# Nanobody recognition of a bacterial winged helix-turn-helix domain-containing protein

Target sequence: TELPLTRKEFEILLLLVQNKGRTLTHEIILSRIWGYDFEGDGSTVHTHIKNLRAKLTENIIKTIRGVGYRLEES

Starting nanobody, numbered sequentially along the chain: QVQLVESGGGLVQAGGSLRLSCAASGNISKIRVTGWYRQTPGSQRELVATIAFDYDDDAGNTNYVDSVKGRFTISGDNAKNTVYLQMSSLKPEDTAVYYCNLYGKDKSTGLIGEYWGQGTQVTVSS

In silico complex, binder last:
Amino acid sequence: TELPLTRKEFEILLLLVQNKGRTLTHEIILSRIWGYDFEGDGSTVHTHIKNLRAKLTENIIKTIRGVGYRLEES
Amino acid sequence: QVQLVESGGGLVQAGGSLRLSCAASGNISKIRVTGWYRQTPGSQRELVATIAFDYDDDAGNTNYVDSVKGRFTISGDNAKNTVYLQMSSLKPEDTAVYYCNLYGKDKSTGLIGEYWGQGTQVTVSS
């Protein structure tokens, strides 16, 4: 059985792909994926990134501590 | 194993059109993100367009960088595992090697990988 991506995980992957090489802040990811009026915090993004990483063959999502995340070429 | 093969590049006069194809082979899932990038010598690859296929959308969700909006159209044919870039109103500054890129699950591993094609040259003469 395949490991399915959730809709939020897929949306984050797409956003990172569209911005490959650029660091996206926790706030930008949160606002783009959940909306600017969502009252969650960076831990929401971290949890989804953790789950997304577990489904990738290589560690191509780099954490920029205290800032956000960046998709790099494998 | 997953492989991508681009075709359709060539030499064309400014104002002309070309259609690039990116055929994916191998055992890959329907959920995927495919994109076209382009690169000139001495520069990093830049994104041109993406098409994303999710659980509910066989037609795909498209996105374009501003410099090609209105001139380029990305589309897909899921039956053939092929993505196209229709380029119109070509300008000399569109001259580059065009690469297709895919993020998708290799069904043999069950994990999402990143795959690149070999590139196809597009040259637009003035």

All structures and binding effects described here are computed predictions, not experimental findings.

## Round 1: alanine 52 to valine, isoleucine 112 to methionine

The binder's Ala52, in CDR2, packs against target Phe10 and Leu14. Its Ile112, in CDR3, rests on target Leu5 and Leu56 and forms backbone hydrogen bonds with Lys55 and Thr57.

The predicted binding outlook for the pair is strongly negative, and the starting sequence remains the working design. No reliable pose emerges. A bulkier valine or a longer methionine could crowd a snug site, but their effects cannot be separated.

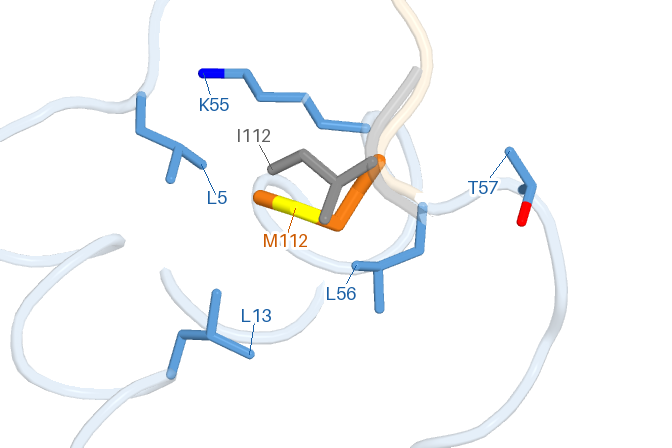
Isoleucine 112 to methionine, overlaid on the earlier pose near target Leu5 and Leu56, with the old side chain gray, the new one orange and target residues blue. In every panel, a dashed line is a polar contact in that particular model; the description keeps to bonds found in a majority of the models.

## Round 2: glutamate 114 to arginine

Glu114, in CDR3, forms a salt bridge with target Lys20 and hydrogen bonds with Ser74.

The arginine variant is a weaker predicted hit than the working design. Arg114 finds target Glu58, Ile60 and the Glu72 backbone, but the original links disappear, as does the hydrogen bond from binder Tyr103 to Lys20. That lysine probably favors an acidic neighbor.

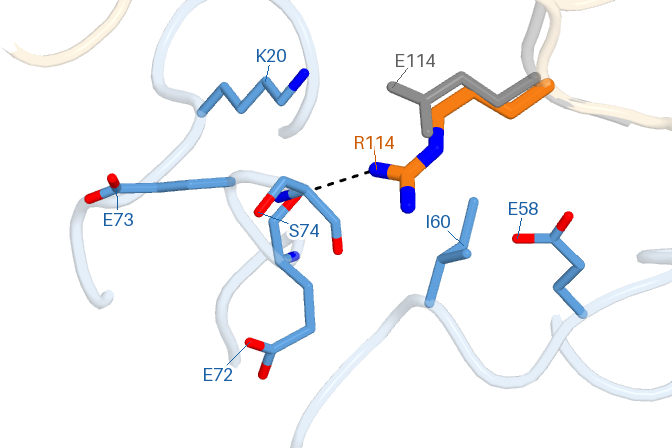
Glutamate 114 to arginine, with target Lys20, Glu58, Glu72 and Ser74.

## Round 3: phenylalanine 53 to histidine

Phe53, in CDR2, only grazes target Phe10.

With histidine, the complex is predicted to form more readily, and the swap enters the working design. His53 is just as peripheral. Elsewhere, binder Thr50 gains a hydrogen bond to target Gln18 while binder Asn63 loses its packing there, so the benefit may be indirect.

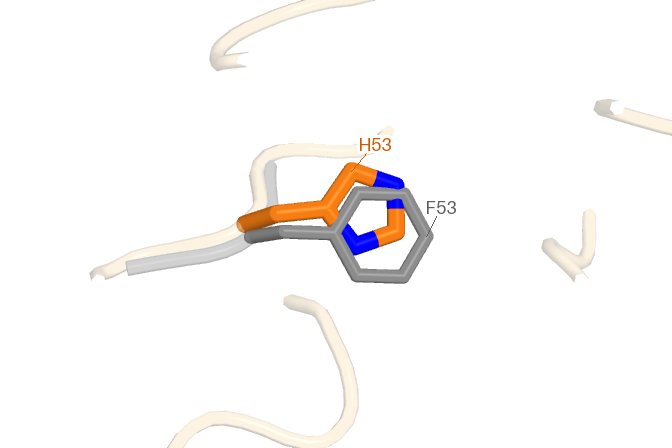
Phenylalanine 53 to histidine, with no target residue near enough to draw.

## Round 4: tyrosine 55 to aspartate

In the current model, CDR2's Tyr55 merely brushes target Pro4.

The swap brings essentially no change in predicted binding and is not kept. Asp55 makes similarly faint contact with target Leu5, suggesting that the ring contributes little in this pose.

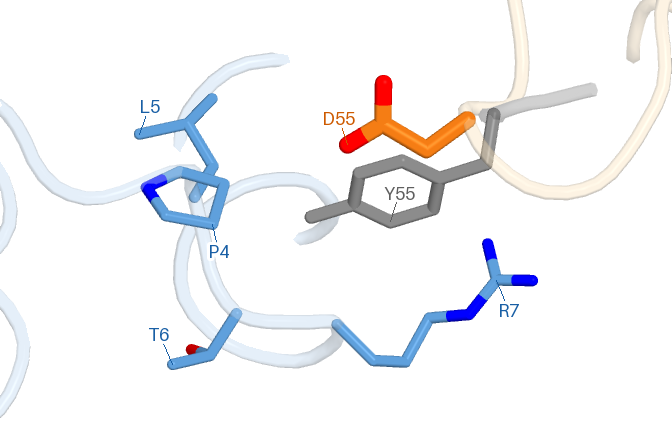
Tyrosine 55 to aspartate, beside target Pro4 and Leu5.

## Round 5: aspartate 54 to proline

Asp54, also in CDR2, lies against target Phe10.

With proline included, the binder should track the working design closely in predicted binding, so aspartate stays. Pro54 preserves the Phe10 contact, and binder Val33 now packs there too. The loop apparently tolerates a more constrained backbone.

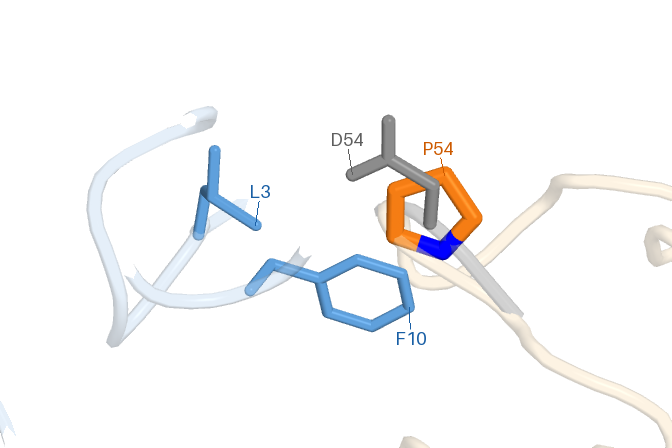
Aspartate 54 to proline, with target Leu3 and Phe10.

## Round 6: isoleucine 31 to proline, glycine 110 to histidine

At this stage Ile31, in CDR1, has no persistent target contact, and Gly110, in CDR3, skims target Leu3.

Together the swaps are expected to improve binding, and both join the working design. Pro31 packs on target Leu5 and Phe10, while His110 has no steady partner. Binder Tyr55 gains packing on target Leu5, Asp56 a salt bridge to Arg7, and Asn63 contact with Gln18, though Asn101 loses a hydrogen bond to Lys20. Proline's compact ring plausibly suits this hydrophobic patch, but neither swap is tested alone.

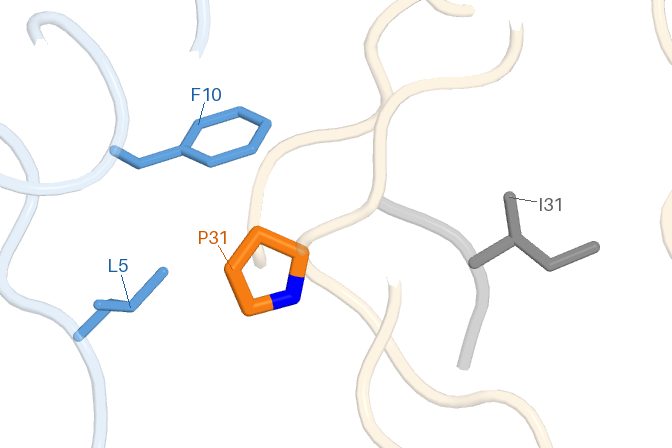
Isoleucine 31 to proline, with the old binder overlaid on the new pose near target Leu5 and Phe10.

## Round 7: aspartate 54 to threonine

Binder Asp54 now forms a salt bridge with target Arg7 as well as touching Phe10.

The predicted binding outlook for threonine is negative, and the swap is dropped. Thr54 retains only the Phe10 contact. The likely cost is giving up Arg7 with nothing in exchange.

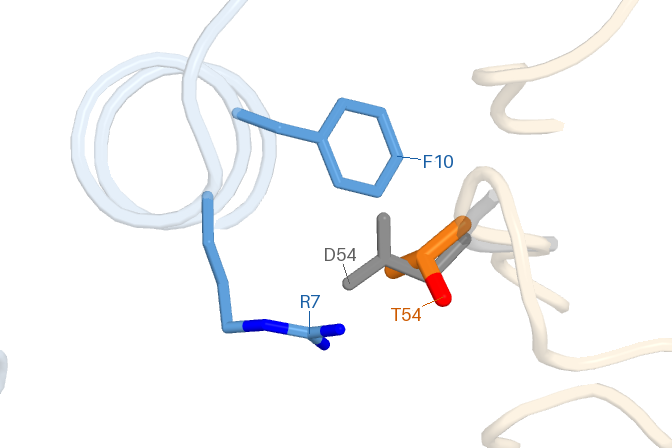
Aspartate 54 to threonine, with target Arg7 and Phe10.

## Round 8: tyrosine 103 to tryptophan, lysine 105 to glutamine

In CDR3, Tyr103 packs against target Val17, Lys20, Ile60 and Leu71 and hydrogen bonds to Lys20. Lys105 forms a salt bridge with target Glu2.

This variant is a much weaker predicted hit than the working design. Trp103 keeps the hydrophobic neighbors and reaches target Leu13, but loses Lys20. Gln105 leaves Glu2 and scarcely reaches Pro4, and binder Leu111 slips off target Leu56. Either lost polar anchor could contribute.

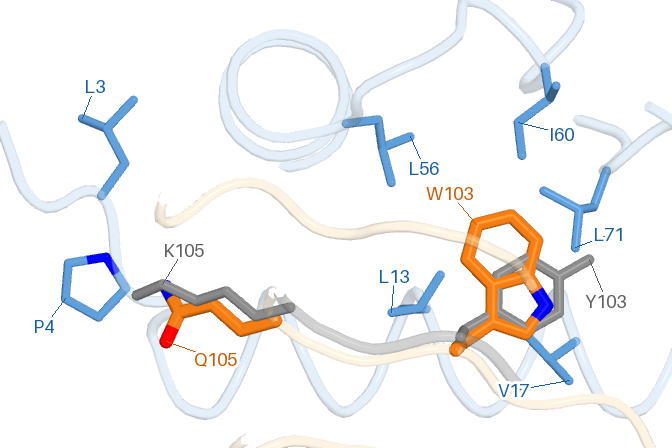
Tyrosine 103 to tryptophan and lysine 105 to glutamine, with target Pro4, Leu13, Val17, Ile60 and Leu71.

## Round 9: leucine 111 to glycine

Leu111, in CDR3, lies across target Lys55, Leu56 and Thr57.

With glycine, the complex is predicted to form about as readily, and leucine is retained. Gly111 hardly touches Lys55 and Thr57. Leucine's packing thus seems dispensable, or glycine's flexibility makes up for it.

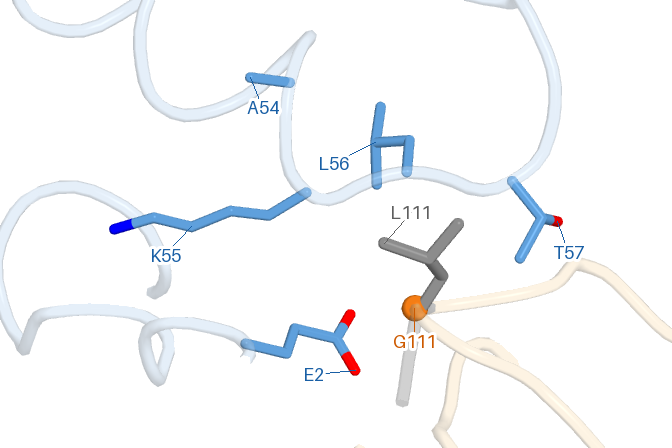
Leucine 111 to glycine, with target Lys55, Leu56 and Thr57.

## Round 10: leucine 111 to phenylalanine, isoleucine 112 to asparagine

These CDR3 neighbors both contact the target's Lys55 to Thr57 stretch, with Ile112 supplying backbone hydrogen bonds and also packing on Leu5.

The pair gives a far worse predicted binder and is discarded. The model finds no dependable pose. Polar asparagine would suit the target's leucines poorly, though phenylalanine's bulk may also matter.

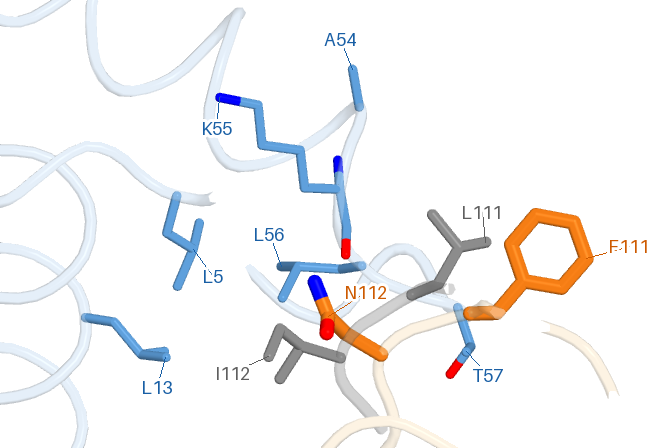
Leucine 111 to phenylalanine and isoleucine 112 to asparagine, overlaid on the earlier pose near target Leu5, Lys55, Leu56 and Thr57.

## Round 11: leucine 111 to aspartate

The swap replaces the binder leucine covering target Lys55, Leu56 and Thr57 with a short acid.

As long as aspartate is included, the binder is predicted to fall far short of the working design. Asp111 packs only on Thr57 and forms no salt bridge with Lys55. Since glycine is tolerated, lost packing is an unlikely explanation; an unpaired charge may be costly here.

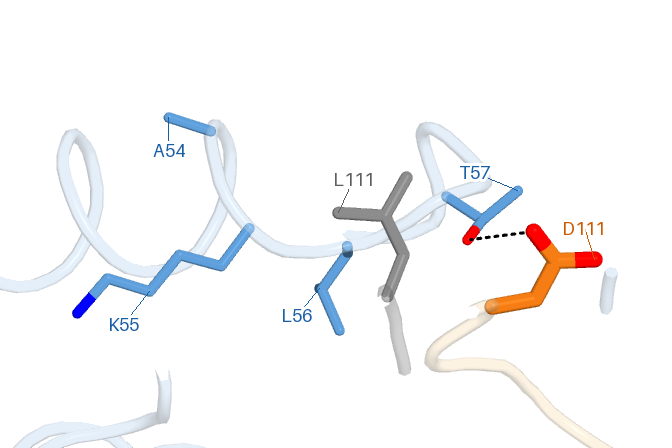
Leucine 111 to aspartate, with target Lys55, Leu56 and Thr57.

## Round 12: tyrosine 103 to aspartate

Binder Tyr103 spans target Val17, Ile60 and Leu71 and hydrogen bonds to Lys20.

Aspartate is expected to weaken binding severely and is not adopted. No credible pose remains. Although an acid might pair with Lys20, it probably cannot replace a ring among hydrophobic side chains.

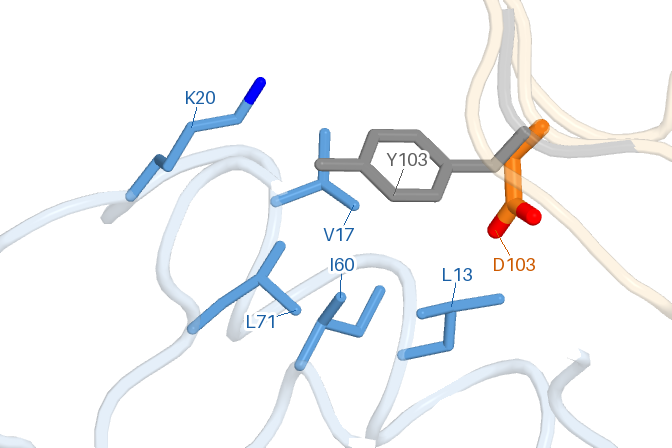
Tyrosine 103 to aspartate, overlaid on the earlier pose near target Val17, Lys20, Ile60 and Leu71.

## Round 13: proline 31 to phenylalanine

Pro31, in CDR1, sits against target Leu5 and Phe10.

The predicted binding outlook for phenylalanine is sharply negative, so proline stays. The variant has no well-defined pose. Hydrophobicity alone seems insufficient: the larger ring may not fit, or the loop may rely on proline's shape.

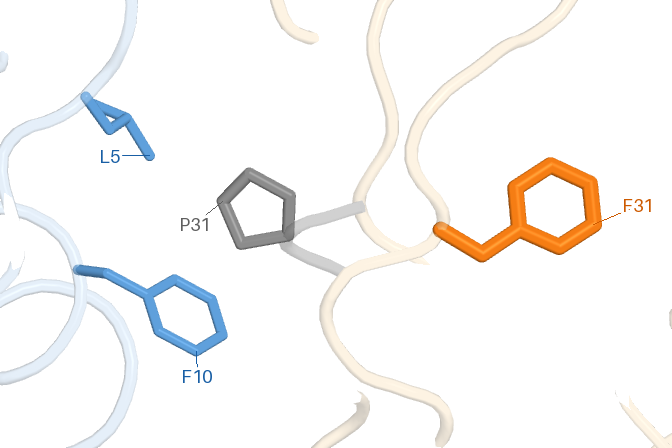
Proline 31 to phenylalanine, overlaid on the earlier pose near target Leu5 and Phe10.

## Round 14: tyrosine 55 to phenylalanine, tyrosine 103 to leucine

Binder Tyr55 now packs on target Leu5 and hydrogen bonds to its backbone. Binder Tyr103 links target Lys20 with the hydrophobic patch beside it.

The doubly swapped binder is a far weaker predicted hit than the working design. Phe55 packs on target Leu5 and Thr6 without the hydrogen bond. Leu103 only grazes target Val17 and Ile60, and binder Leu111 loses target Leu56. Leucine looks too short to replace the ring, although the swap at 55 may share responsibility.

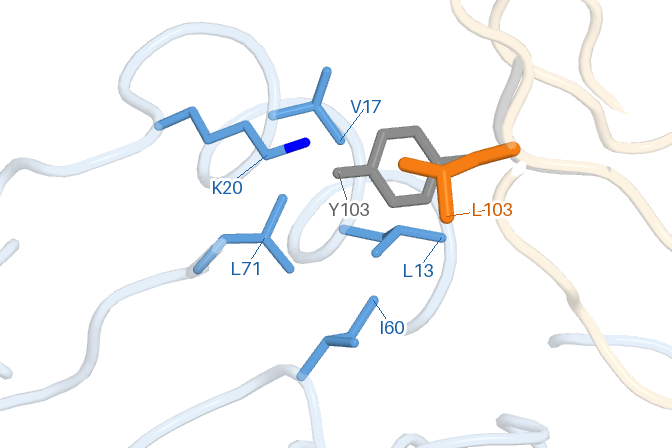
Tyrosine 103 to leucine, with target Val17, Lys20, Ile60 and Leu71.

## Round 15: leucine 111 to valine

This swap shortens the binder side chain resting on target Lys55, Leu56 and Thr57.

With valine, the complex is predicted to form much less readily, and leucine remains. Val111 still packs on Leu56 and Thr57, so the contacts do not explain the drop, especially given glycine's result. Branching close to the backbone might strain the loop.

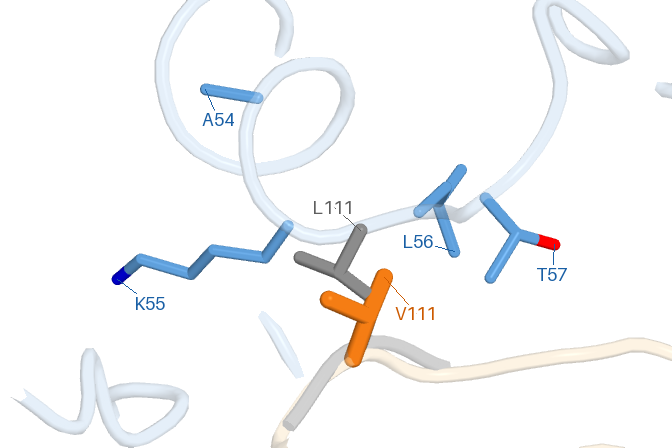
Leucine 111 to valine, with target Lys55, Leu56 and Thr57.

## Round 16: aspartate 54 to tyrosine

Binder Asp54 pairs with target Arg7 and touches Phe10.

Tyrosine gives a better predicted binder and enters the working design. Tyr54 packs on target Thr6, Arg7 and Phe10 and hydrogen bonds to the backbone of Leu5 and Arg7. Binder Tyr55 shifts its packing from Leu5 to Pro4, and Asn101 regains target Lys20. The salt bridges from binder positions 54 and 56 to Arg7 vanish, but unlike threonine, tyrosine appears to more than repay the loss.

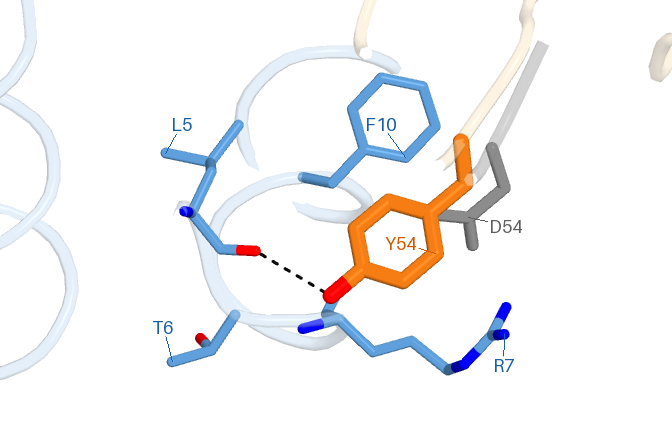
Aspartate 54 to tyrosine, with target Leu5, Thr6, Arg7 and Phe10.

## The final design and what the target favors

The best design carries Pro31, His53, Tyr54 and His110. It has a confidently modelled interface and is predicted to bind far better than the starting nanobody.

Final sequence: QVQLVESGGGLVQAGGSLRLSCAASGNISKPRVTGWYRQTPGSQRELVATIAHYYDDDAGNTNYVDSVKGRFTISGDNAKNTVYLQMSSLKPEDTAVYYCNLYGKDKSTHLIGEYWGQGTQVTVSS

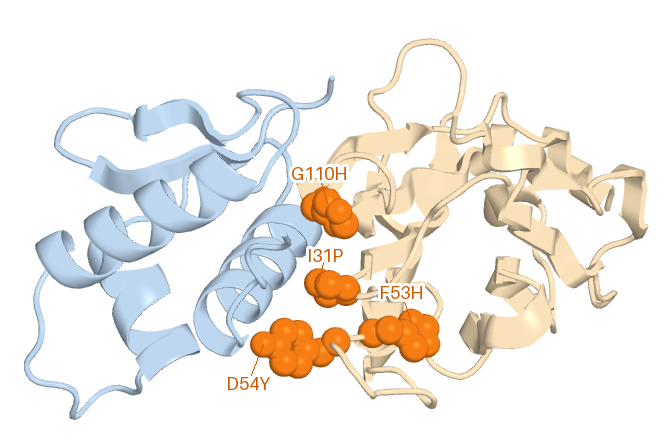
The final complex, with the target pale blue, the binder pale orange and the changed side chains as orange spheres.

Around target Leu5, Phe10 and Leu14, the predictions favor compact nonpolar binder residues, as in Pro31, Val33 and Ala52. At binder position 54 they favor tyrosine, which combines broad packing with hydrogen bonds to the target backbone. Histidine is preferred to phenylalanine at 53, despite little direct contact.

In CDR3, the predictions favor Tyr103, whose ring covers target Val17, Ile60 and Leu71 while it hydrogen bonds to Lys20, and an acid at 114 for that same lysine. They also support keeping Lys105 opposite target Glu2, and Ile112 against Leu5 and Leu56 with its backbone bonded to Lys55 and Thr57, although these two are changed only in pairs. Position 111 accepts leucine or glycine.

The modelled results argue against a bulky aromatic at binder position 31, threonine at 54, aspartate at 103, aspartate or valine at 111, and charge reversal at 114.